Interviewer: The surface our binder covers is a mostly helical face of a bacterial ribosome-associated protein from the HPF/RaiA family.

The target sequence is: MNLKIVVRSHSDFSPILEDYLRKKVERLEHFNNQEVFDVEAILSEEGHQKVVELITRLKGKEMFARADAIEFQAAIDEAQQRLKAQLEKYFKKKIDLKRRG

The starting minibinder, 94 residues long, is: GVAALRERVYAVSAALAPPPSRYSGDPRYRAIREDYQRRRLRLSFRAMEFVDDAEDNPDDPELRERRARQVEELFEEMVAAHREFLARVREAFG

Backbone model:
Amino acid sequence: MNLKIVVRSHSDFSPILEDYLRKKVERLEHFNNQEVFDVEAILSEEGHQKVVELITRLKGKEMFARADAIEFQAAIDEAQQRLKAQLEKYFKKKIDLKRRG
Amino acid sequence: GVAALRERVYAVSAALAPPPSRYSGDPRYRAIREDYQRRRLRLSFRAMEFVDDAEDNPDDPELRERRARQVEELFEEMVAAHREFLARVREAFG
């Protein structure tokens, strides 16, 4: 899995936060043998909110998740949970179609 | 459940954030604060890793219980680290 990180925030983005982001995104690797190879993470600020956007591309499909929170930890967590839910739904539907034939 | 535990990690971490300080311009204070912030965030991130493990294994209630206990142990470490931060500031600045 390749992770590209784009930081557009003027507040602290530290190595410890980057490691946390990488670990959270890497928890999606169990979809890896199902073609989840690239994730782009965009970190920014809007007013007092920290914003995290996660983008991944599958064959012919792009999935996008966005979350905002007071601290980047919570925004990362929520965005990752939303992307995970979309991946689970997509691959469950694909498995169900294969079983029917 | 796991969602409640996740919210507790955020709440505990936020409650232990260093408050604004009249010493914020002093390099000694900034070093003490930076050391503490790094430790607070590491503990919070590790607690969240345990929450994630519980969430990723919904069919394993023993794992969920074990991870919840580990999170509670990390809260105790966060309180201790915060107490140590306050003591260092007091020692340096009275």
């Amino acid at each position: 899995m390749n992770l590209k990180i784009v930081v557009r925030s003027h507040s602290d983005f530290s190595p410890i936060l980057e490691d946390y982001l990488r670990k959270k995104v890497e928890r999606l690797e169990h979809f890896n043998n199902q073609e989840v190879f690239d994730v782009e993470a965009i970190l920014s600020e809007e007013g007092h909110q920290k914003v995290v956007e996660l983008i991944t591309r599958l064959k012919g499909k792009e999935m996008f998740a966005r979350a905002d929170a007071i601290e980047f930890q919570a925004a990362i967590d929520e965005a990752q949970q939303r992307l995970k839910a979309q991946l689970e739904k997509y691959f469950k539907k694909k498995i169900d179609l294969k079983r029917r034939g | 459940g796991v969602a409640a535990l996740r919210e507790r990690v955020y709440a505990v971490s936020a409650a232990l954030a260093p408050p604004p300080s009249r010493y914020s311009g002093d390099p000694r204070y900034r070093a003490i604060r930076e050391d503490y912030q790094r430790r607070r965030l590491r503990l919070s991130f590790r607690a969240m890793e345990f929450v994630d493990d519980a969430e990723d294994n919904p069919d394993d209630p023993e794992l969920r219980e074990r991870r919840a206990r580990q999170v509670e142990e990390l809260f105790e470490e966060m309180v201790a680290a915060h107490r140590e931060f306050l003591a260092r500031v007091r020692e340096a600045f009275g």

What does that surface offer?

Designer: One target helix presents hydrophobic Ile16, Leu17 and Tyr20, then positive Lys23, Lys24 and Arg27. Another carries Gln73, Ala74, Asp77, Gln81 and Lys84, while Ser14 and Glu71 lie in loops. The binder meets them with its first and second helices. All structures and outcomes here are computed, not measured, and may be mistaken. Each variant is compared with the incumbent, the best design so far.

Interviewer: Does Asp56Lys, in the binder's second helix, push affinity up or down?

Designer: Far down, by prediction. Asp56 forms salt bridges with target Arg27 and Lys84, and the variant has no reliable placement. Lysine probably turns that attraction into repulsion.

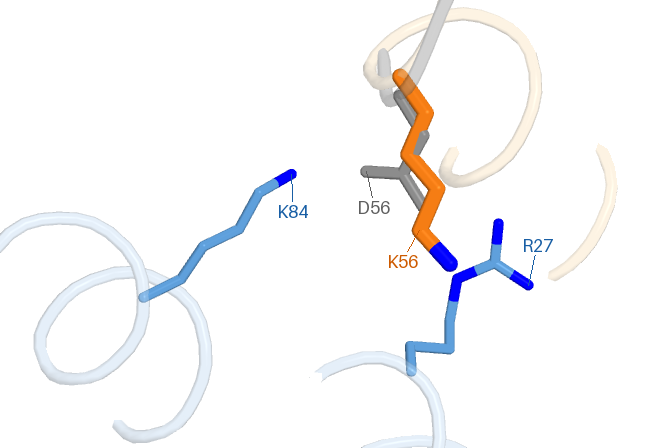
Asp56Lys overlaid on the earlier pose near target Arg27 and Lys84, with the old side chain gray, the new one orange and target residues blue. Here and below, any dashes link polar atoms that lie close in one sampled model; some don't hold up in repeat predictions, and the text doesn't count them.

Interviewer: Is Glu55Tyr, next door, favourable or unfavourable for binding?

Designer: Neither; it looks neutral in the model. Glu55 hydrogen-bonds to target Gln81, while tyrosine only grazes Gln81 and Lys84. That bond seems dispensable here. Glu55 stays.

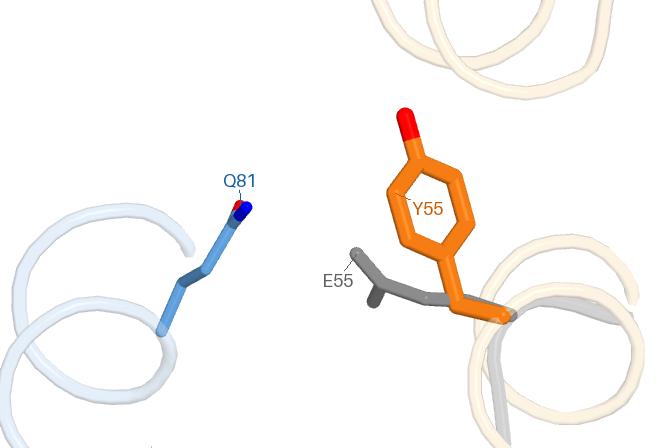
Glu55Tyr beside target Gln81.

Interviewer: Compare the Gly25Asp, Arg42Lys variant with the incumbent: which binds more tightly?

Designer: They are predicted to be equivalent. Binder loop position 25 makes no lasting contact either way, and lysine at 42, in the second helix, rests against target Ile16 as arginine does. Neither swap is kept.

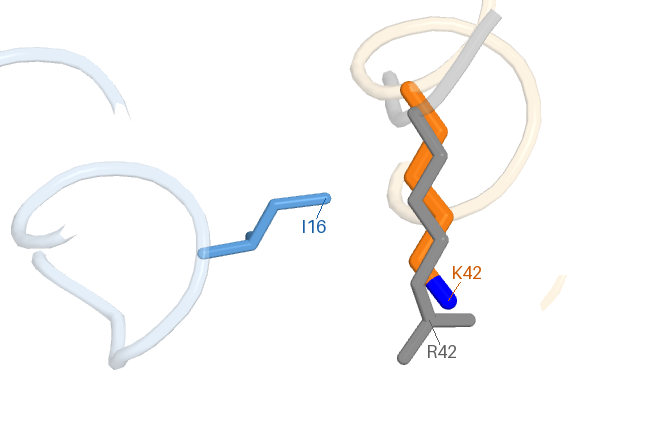
Arg42Lys beside target Ile16.

Interviewer: Would taking Arg6His with Leu41Phe improve our hit?

Designer: No, a large predicted setback. In the incumbent, first-helix Arg6 sits near the like-charged target Lys24, and second-helix Leu41 brushes target Ile16. The variant finds no dependable pose, and those sparse contacts don't explain why or identify the responsible swap.

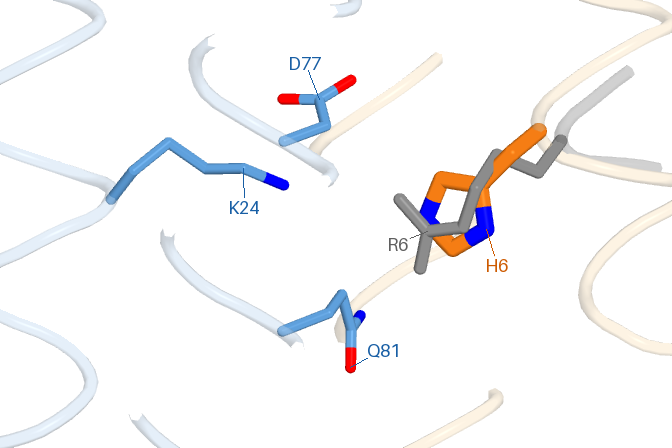
Arg6His overlaid on the earlier pose near target Lys24, Asp77 and Gln81.

Interviewer: Is Phe45Val, in the second helix, harmful or helpful to the complex?

Designer: Helpful, the prediction says. Phenylalanine lies across target Ile16, Leu17, Tyr20 and Gln73. Valine keeps only Tyr20, but binder Leu41 now settles against Ile16 and Leu17. The salt bridge to target Arg27 from binder Asp53 gives way to one from Glu55. I infer that the smaller side chain lets the helix seat better. This becomes the incumbent.

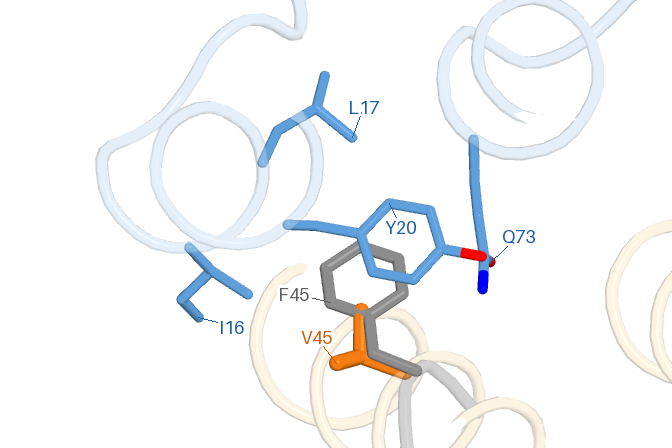
Phe45Val with target Ile16, Leu17, Tyr20 and Gln73.

Interviewer: I'd welcome your opinion on whether Glu55Gln raises or lowers affinity.

Designer: Neither, on the computed evidence. Removing the charge trades a salt bridge with target Arg27 for a hydrogen bond to target Gln81, apparently an even exchange. The incumbent stands.

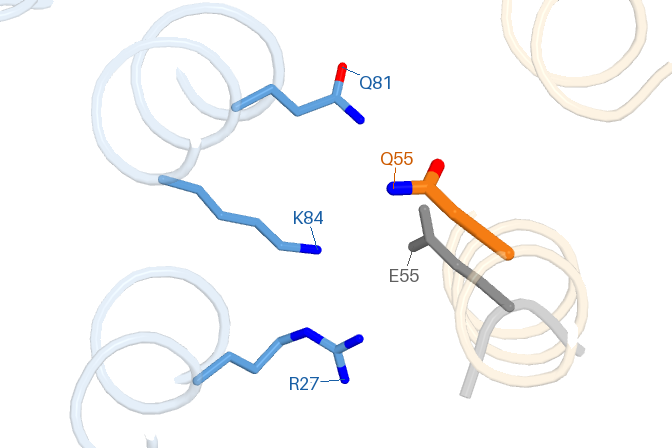
Glu55Gln with target Arg27, Gln81 and Lys84.

Interviewer: Is Ser13Tyr together with Glu49Phe favourable or unfavourable?

Designer: Unfavourable, as modelled. Tyr13, on the first helix, reaches target Glu71, where serine has no steady partner. Phe49, on the second, gives up glutamate's salt bridge with target Lys23 to lean on Tyr20 and Lys23. Elsewhere, binder Arg40 and Glu55 lose salt bridges to target Glu71 and Arg27, and binder Ser44 loses its backbone hydrogen bond to target Gln73. Those losses may outweigh the new packing. The pair is dropped.

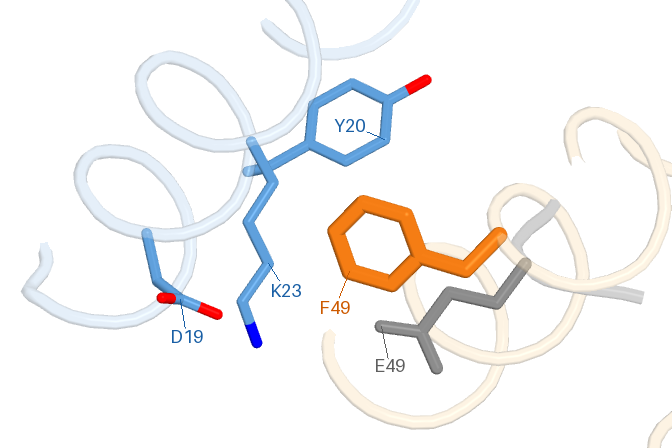
Glu49Phe with target Asp19, Tyr20 and Lys23.

Interviewer: Which binds more tightly, the incumbent or a variant with Leu41Glu and Val45Phe?

Designer: The incumbent is expected to. Phe45 regains its earlier contacts, but Glu41 only skims target Ser14 and Ile16, where leucine nestles against Ile16 and Leu17. A charge probably suits that greasy patch poorly, though undoing the valine swap could itself explain the decline.

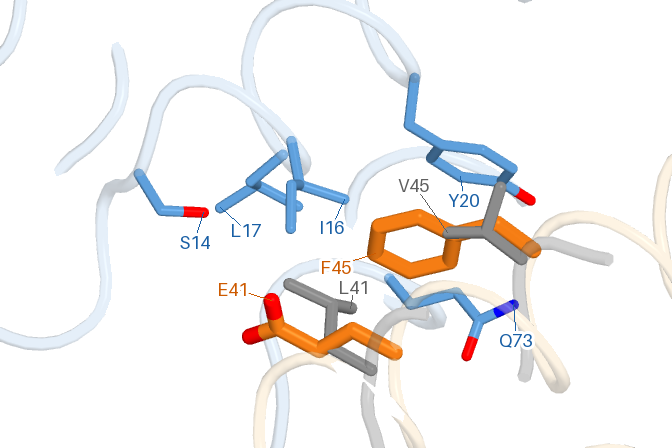
Val45Phe and Leu41Glu with target Ser14, Ile16, Leu17, Tyr20 and Gln73.

Interviewer: Would Ser44Gly, in the second helix, improve our hit?

Designer: No, it's predicted to be a lateral change. The side-chain hydrogen bond to target Gln73 goes while the backbone one remains, so the hydroxyl seems to add little. Ser44 stays.

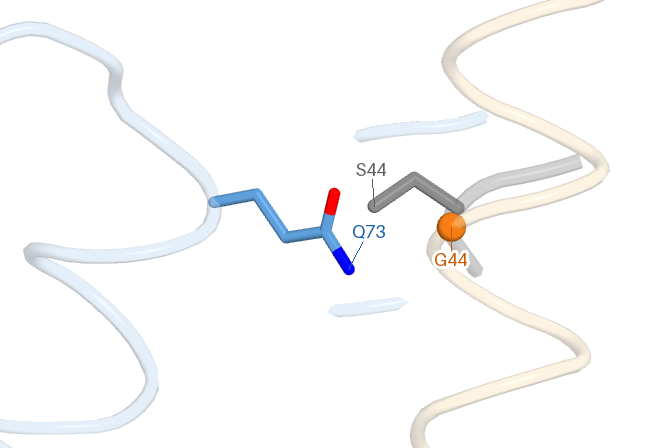
Ser44Gly beside target Gln73.

Interviewer: Are Tyr10His and Ser13Tyr, both in the first helix, harmful or helpful together?

Designer: Helpful, by prediction. Like tyrosine, His10 contacts target Ala74 and hydrogen-bonds to Asp77, but it also hydrogen-bonds to Gln73. Tyr13 adds packing against target Glu71 and Gln73, and binder Arg6 now lies against target Asp77 and Gln81. The first helix seems better engaged, despite the loss of binder Ser44's backbone bond and Glu55's bridge to target Arg27. Neither swap can take sole credit, and both enter the incumbent.

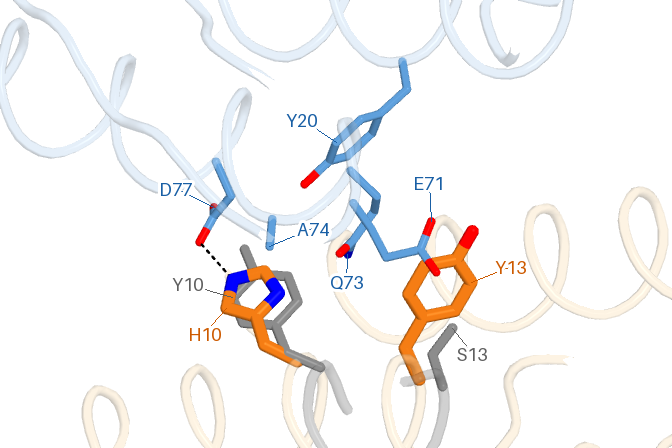
Tyr10His and Ser13Tyr with target Tyr20, Glu71, Gln73, Ala74 and Asp77.

Interviewer: Does Leu41Asn send affinity up or down?

Designer: Sharply down, in the model. Leucine covers target Ile16, Leu17 and Gln73. Asparagine still meets Ile16 and Leu17 and hydrogen-bonds to Ser14, but leaves Gln73, as does binder His10's hydrogen bond. A polar amide is probably a poor substitute against hydrophobic side chains.

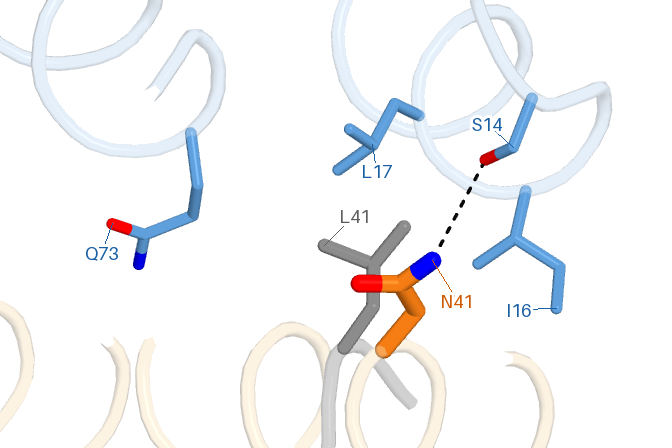
Leu41Asn with target Ser14, Ile16, Leu17 and Gln73.

Interviewer: State whether Glu49Lys with Asp53Leu is favourable or unfavourable.

Designer: Strongly unfavourable, by prediction. In the incumbent, Glu49 pairs with target Lys23, and Asp53, a turn further along, brushes target Arg27. The variant has no trustworthy pose. Removing acids and adding lysine beside a positive patch plausibly causes repulsion, though the swaps can't be separated.

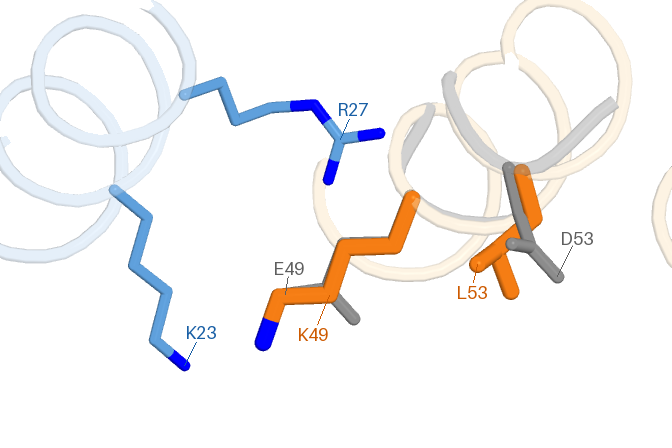
Glu49Lys and Asp53Leu overlaid on the earlier pose near target Lys23 and Arg27.

Interviewer: Compare Leu41Thr with the incumbent: which holds the target more tightly?

Designer: The incumbent, the model says. Threonine keeps target Ile16 and Leu17 but loses Gln73. Being shorter and partly polar, it probably fills the site less well than leucine.

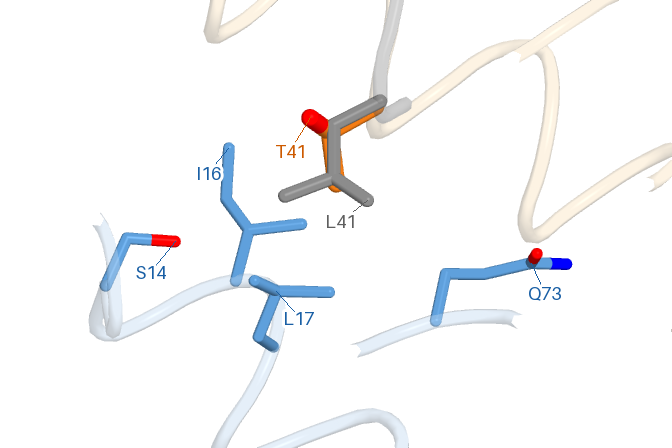
Leu41Thr with target Ser14, Ile16, Leu17 and Gln73.

Interviewer: Would Arg40Leu with Glu55Ala, both in the second helix, be an improvement?

Designer: No, a predicted setback. Arg40's salt bridge with target Glu71 disappears, along with Glu55's hydrogen bond to target Gln81 and bridge to Lys84. Neither replacement makes lasting contact. Position 55 tolerates earlier swaps, so I suspect the loss of Arg40, but it isn't isolated.

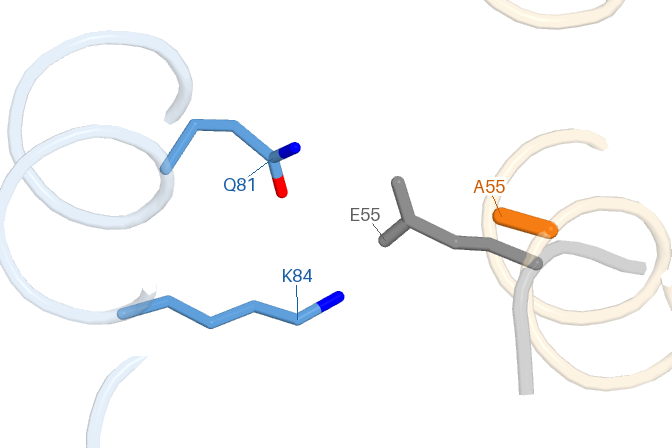
Glu55Ala with target Gln81 and Lys84.

Interviewer: Is Ala11Arg with Ser24Pro harmful or helpful?

Designer: Neither; roughly neutral as computed. Binder position 11, in the first helix, and 24, in a loop, have no steady target contact before or after. Binder Asp53 gains a bridge to target Arg27 without evident benefit. Neither swap is kept.

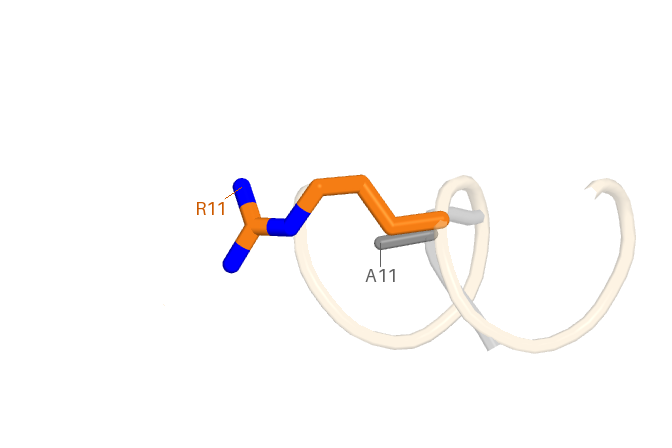
Ala11Arg, with no target residue close enough to be drawn.

Interviewer: What's your view on Glu49Phe with Glu55Gln: affinity up or down?

Designer: Up, by prediction. Phe49 gives up the bridge to target Lys23 but spreads across Tyr20, Lys23, Lys24 and Arg27, whose ring and long hydrocarbon stems can cradle an aromatic group. Gln55 keeps the hydrogen bond to target Gln81 and loses the Lys84 bridge. Binder Tyr13 gains a hydrogen bond to target Glu71, and binder Asp53 bridges to Arg27. Both swaps join the incumbent.

Earlier, Glu55Gln alone is neutral, and Phe49 makes narrower contact in a variant predicted to bind worse. Any benefit from the ring therefore seems to depend on its surroundings.

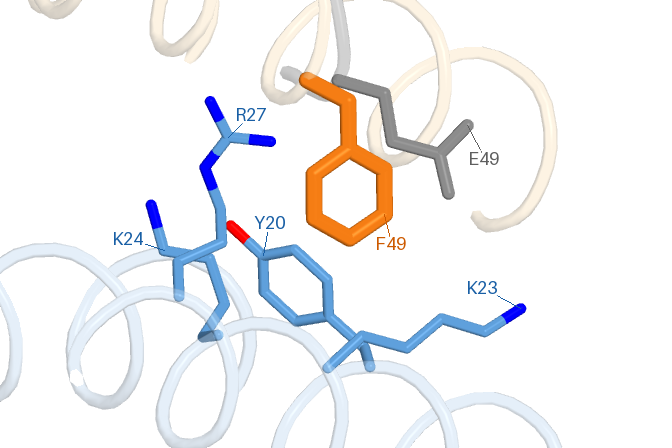
Glu49Phe with target Tyr20, Lys23, Lys24 and Arg27.

Interviewer: Is Phe49Asn with Asp53Leu favourable or unfavourable?

Designer: Very unfavourable, as modelled. Phenylalanine's broad packing and aspartate's bridge to target Arg27 vanish, and neither replacement engages the target. Binder Tyr13 also loses its hydrogen bond to target Glu71 and contact with Gln73, suggesting that the disturbance spreads.

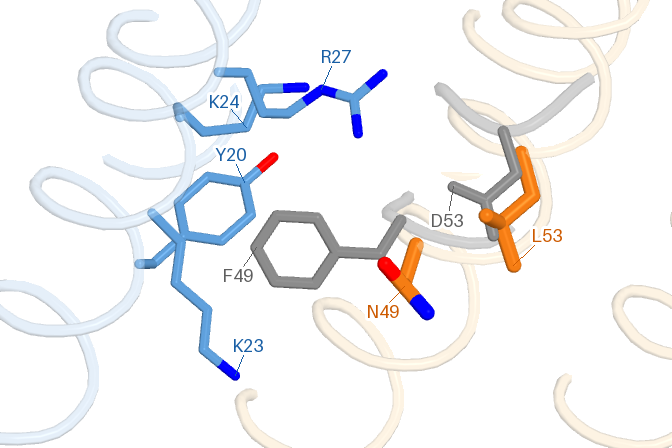
Phe49Asn and Asp53Leu with target Tyr20, Lys23, Lys24 and Arg27.

Interviewer: Which binds more tightly, Arg6Lys or the incumbent?

Designer: The incumbent, by a wide predicted margin. Arginine lies against target Asp77 and Gln81 and bridges to Asp77. Lysine keeps that bridge and hydrogen-bonds to Gln81, but binder His10 loses its hold on Asp77, and Tyr13 its hydrogen bond to target Glu71. Arginine's broad, flat tip may help position the first helix in a way charge alone cannot.

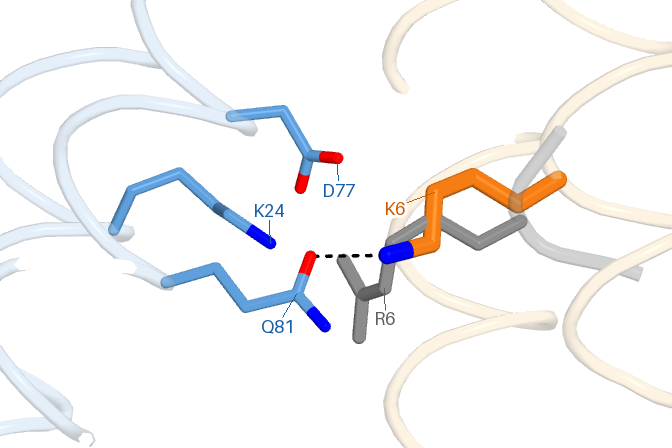
Arg6Lys with target Lys24, Asp77 and Gln81.

Interviewer: Would Asp52Ser with Asp56Gln, in the second helix, improve our hit?

Designer: No, a major predicted setback. Asp52 bridges to target Lys24 and Arg27, and Asp56 to Arg27 and Lys84. Without them the binder adopts a different pose, with Ser52 grazing target Glu71 and Gln56 hydrogen-bonding to it. These acids probably fix the binder's orientation.

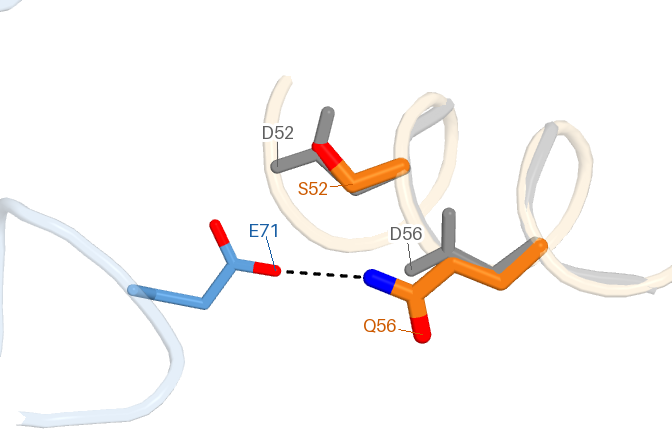
Asp52Ser and Asp56Gln near target Glu71, with the old binder overlaid on the new pose.

Interviewer: Which design comes out best overall?

Designer: The one carrying Tyr10His, Ser13Tyr, Phe45Val, Glu49Phe and Glu55Gln. It is predicted to bind far better than the start, with a confidently modelled interface.

Its sequence is: GVAALRERVHAVYAALAPPPSRYSGDPRYRAIREDYQRRRLRLSVRAMFFVDDAQDNPDDPELRERRARQVEELFEEMVAAHREFLARVREAFG

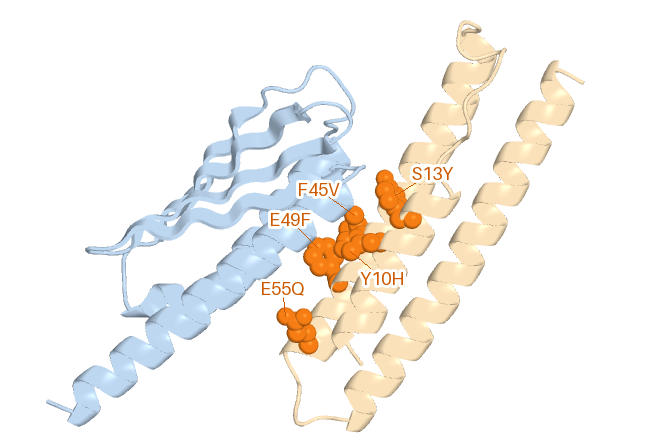
The whole final complex, target pale blue and binder pale orange, with side chains that differ from the start as orange spheres.

Interviewer: So what does this target want from a binder?

Designer: The predictions favour a hydrophobic centre with matched charges around it. On the binder's second helix, that means leucine at 41 against target Ile16 and Leu17, and compact valine at 45 beside Met48, both against target Tyr20. Phenylalanine at 49 suits the final setting, lying across target Tyr20, Lys23, Lys24 and Arg27. Acids at binder 52, 53 and 56 answer target Lys24, Arg27 and Lys84, while binder Arg40 pairs with target Glu71.

On the first helix, they favour arginine at 6, with His10 and Tyr13 as a pair, covering the target from Glu71 to Gln81. Binder positions 42, 44 and 55 look more forgiving. They argue against polar residues at 41, even a conservative lysine at 6, and removing or reversing the binder's negative charges at 52, 53 and 56.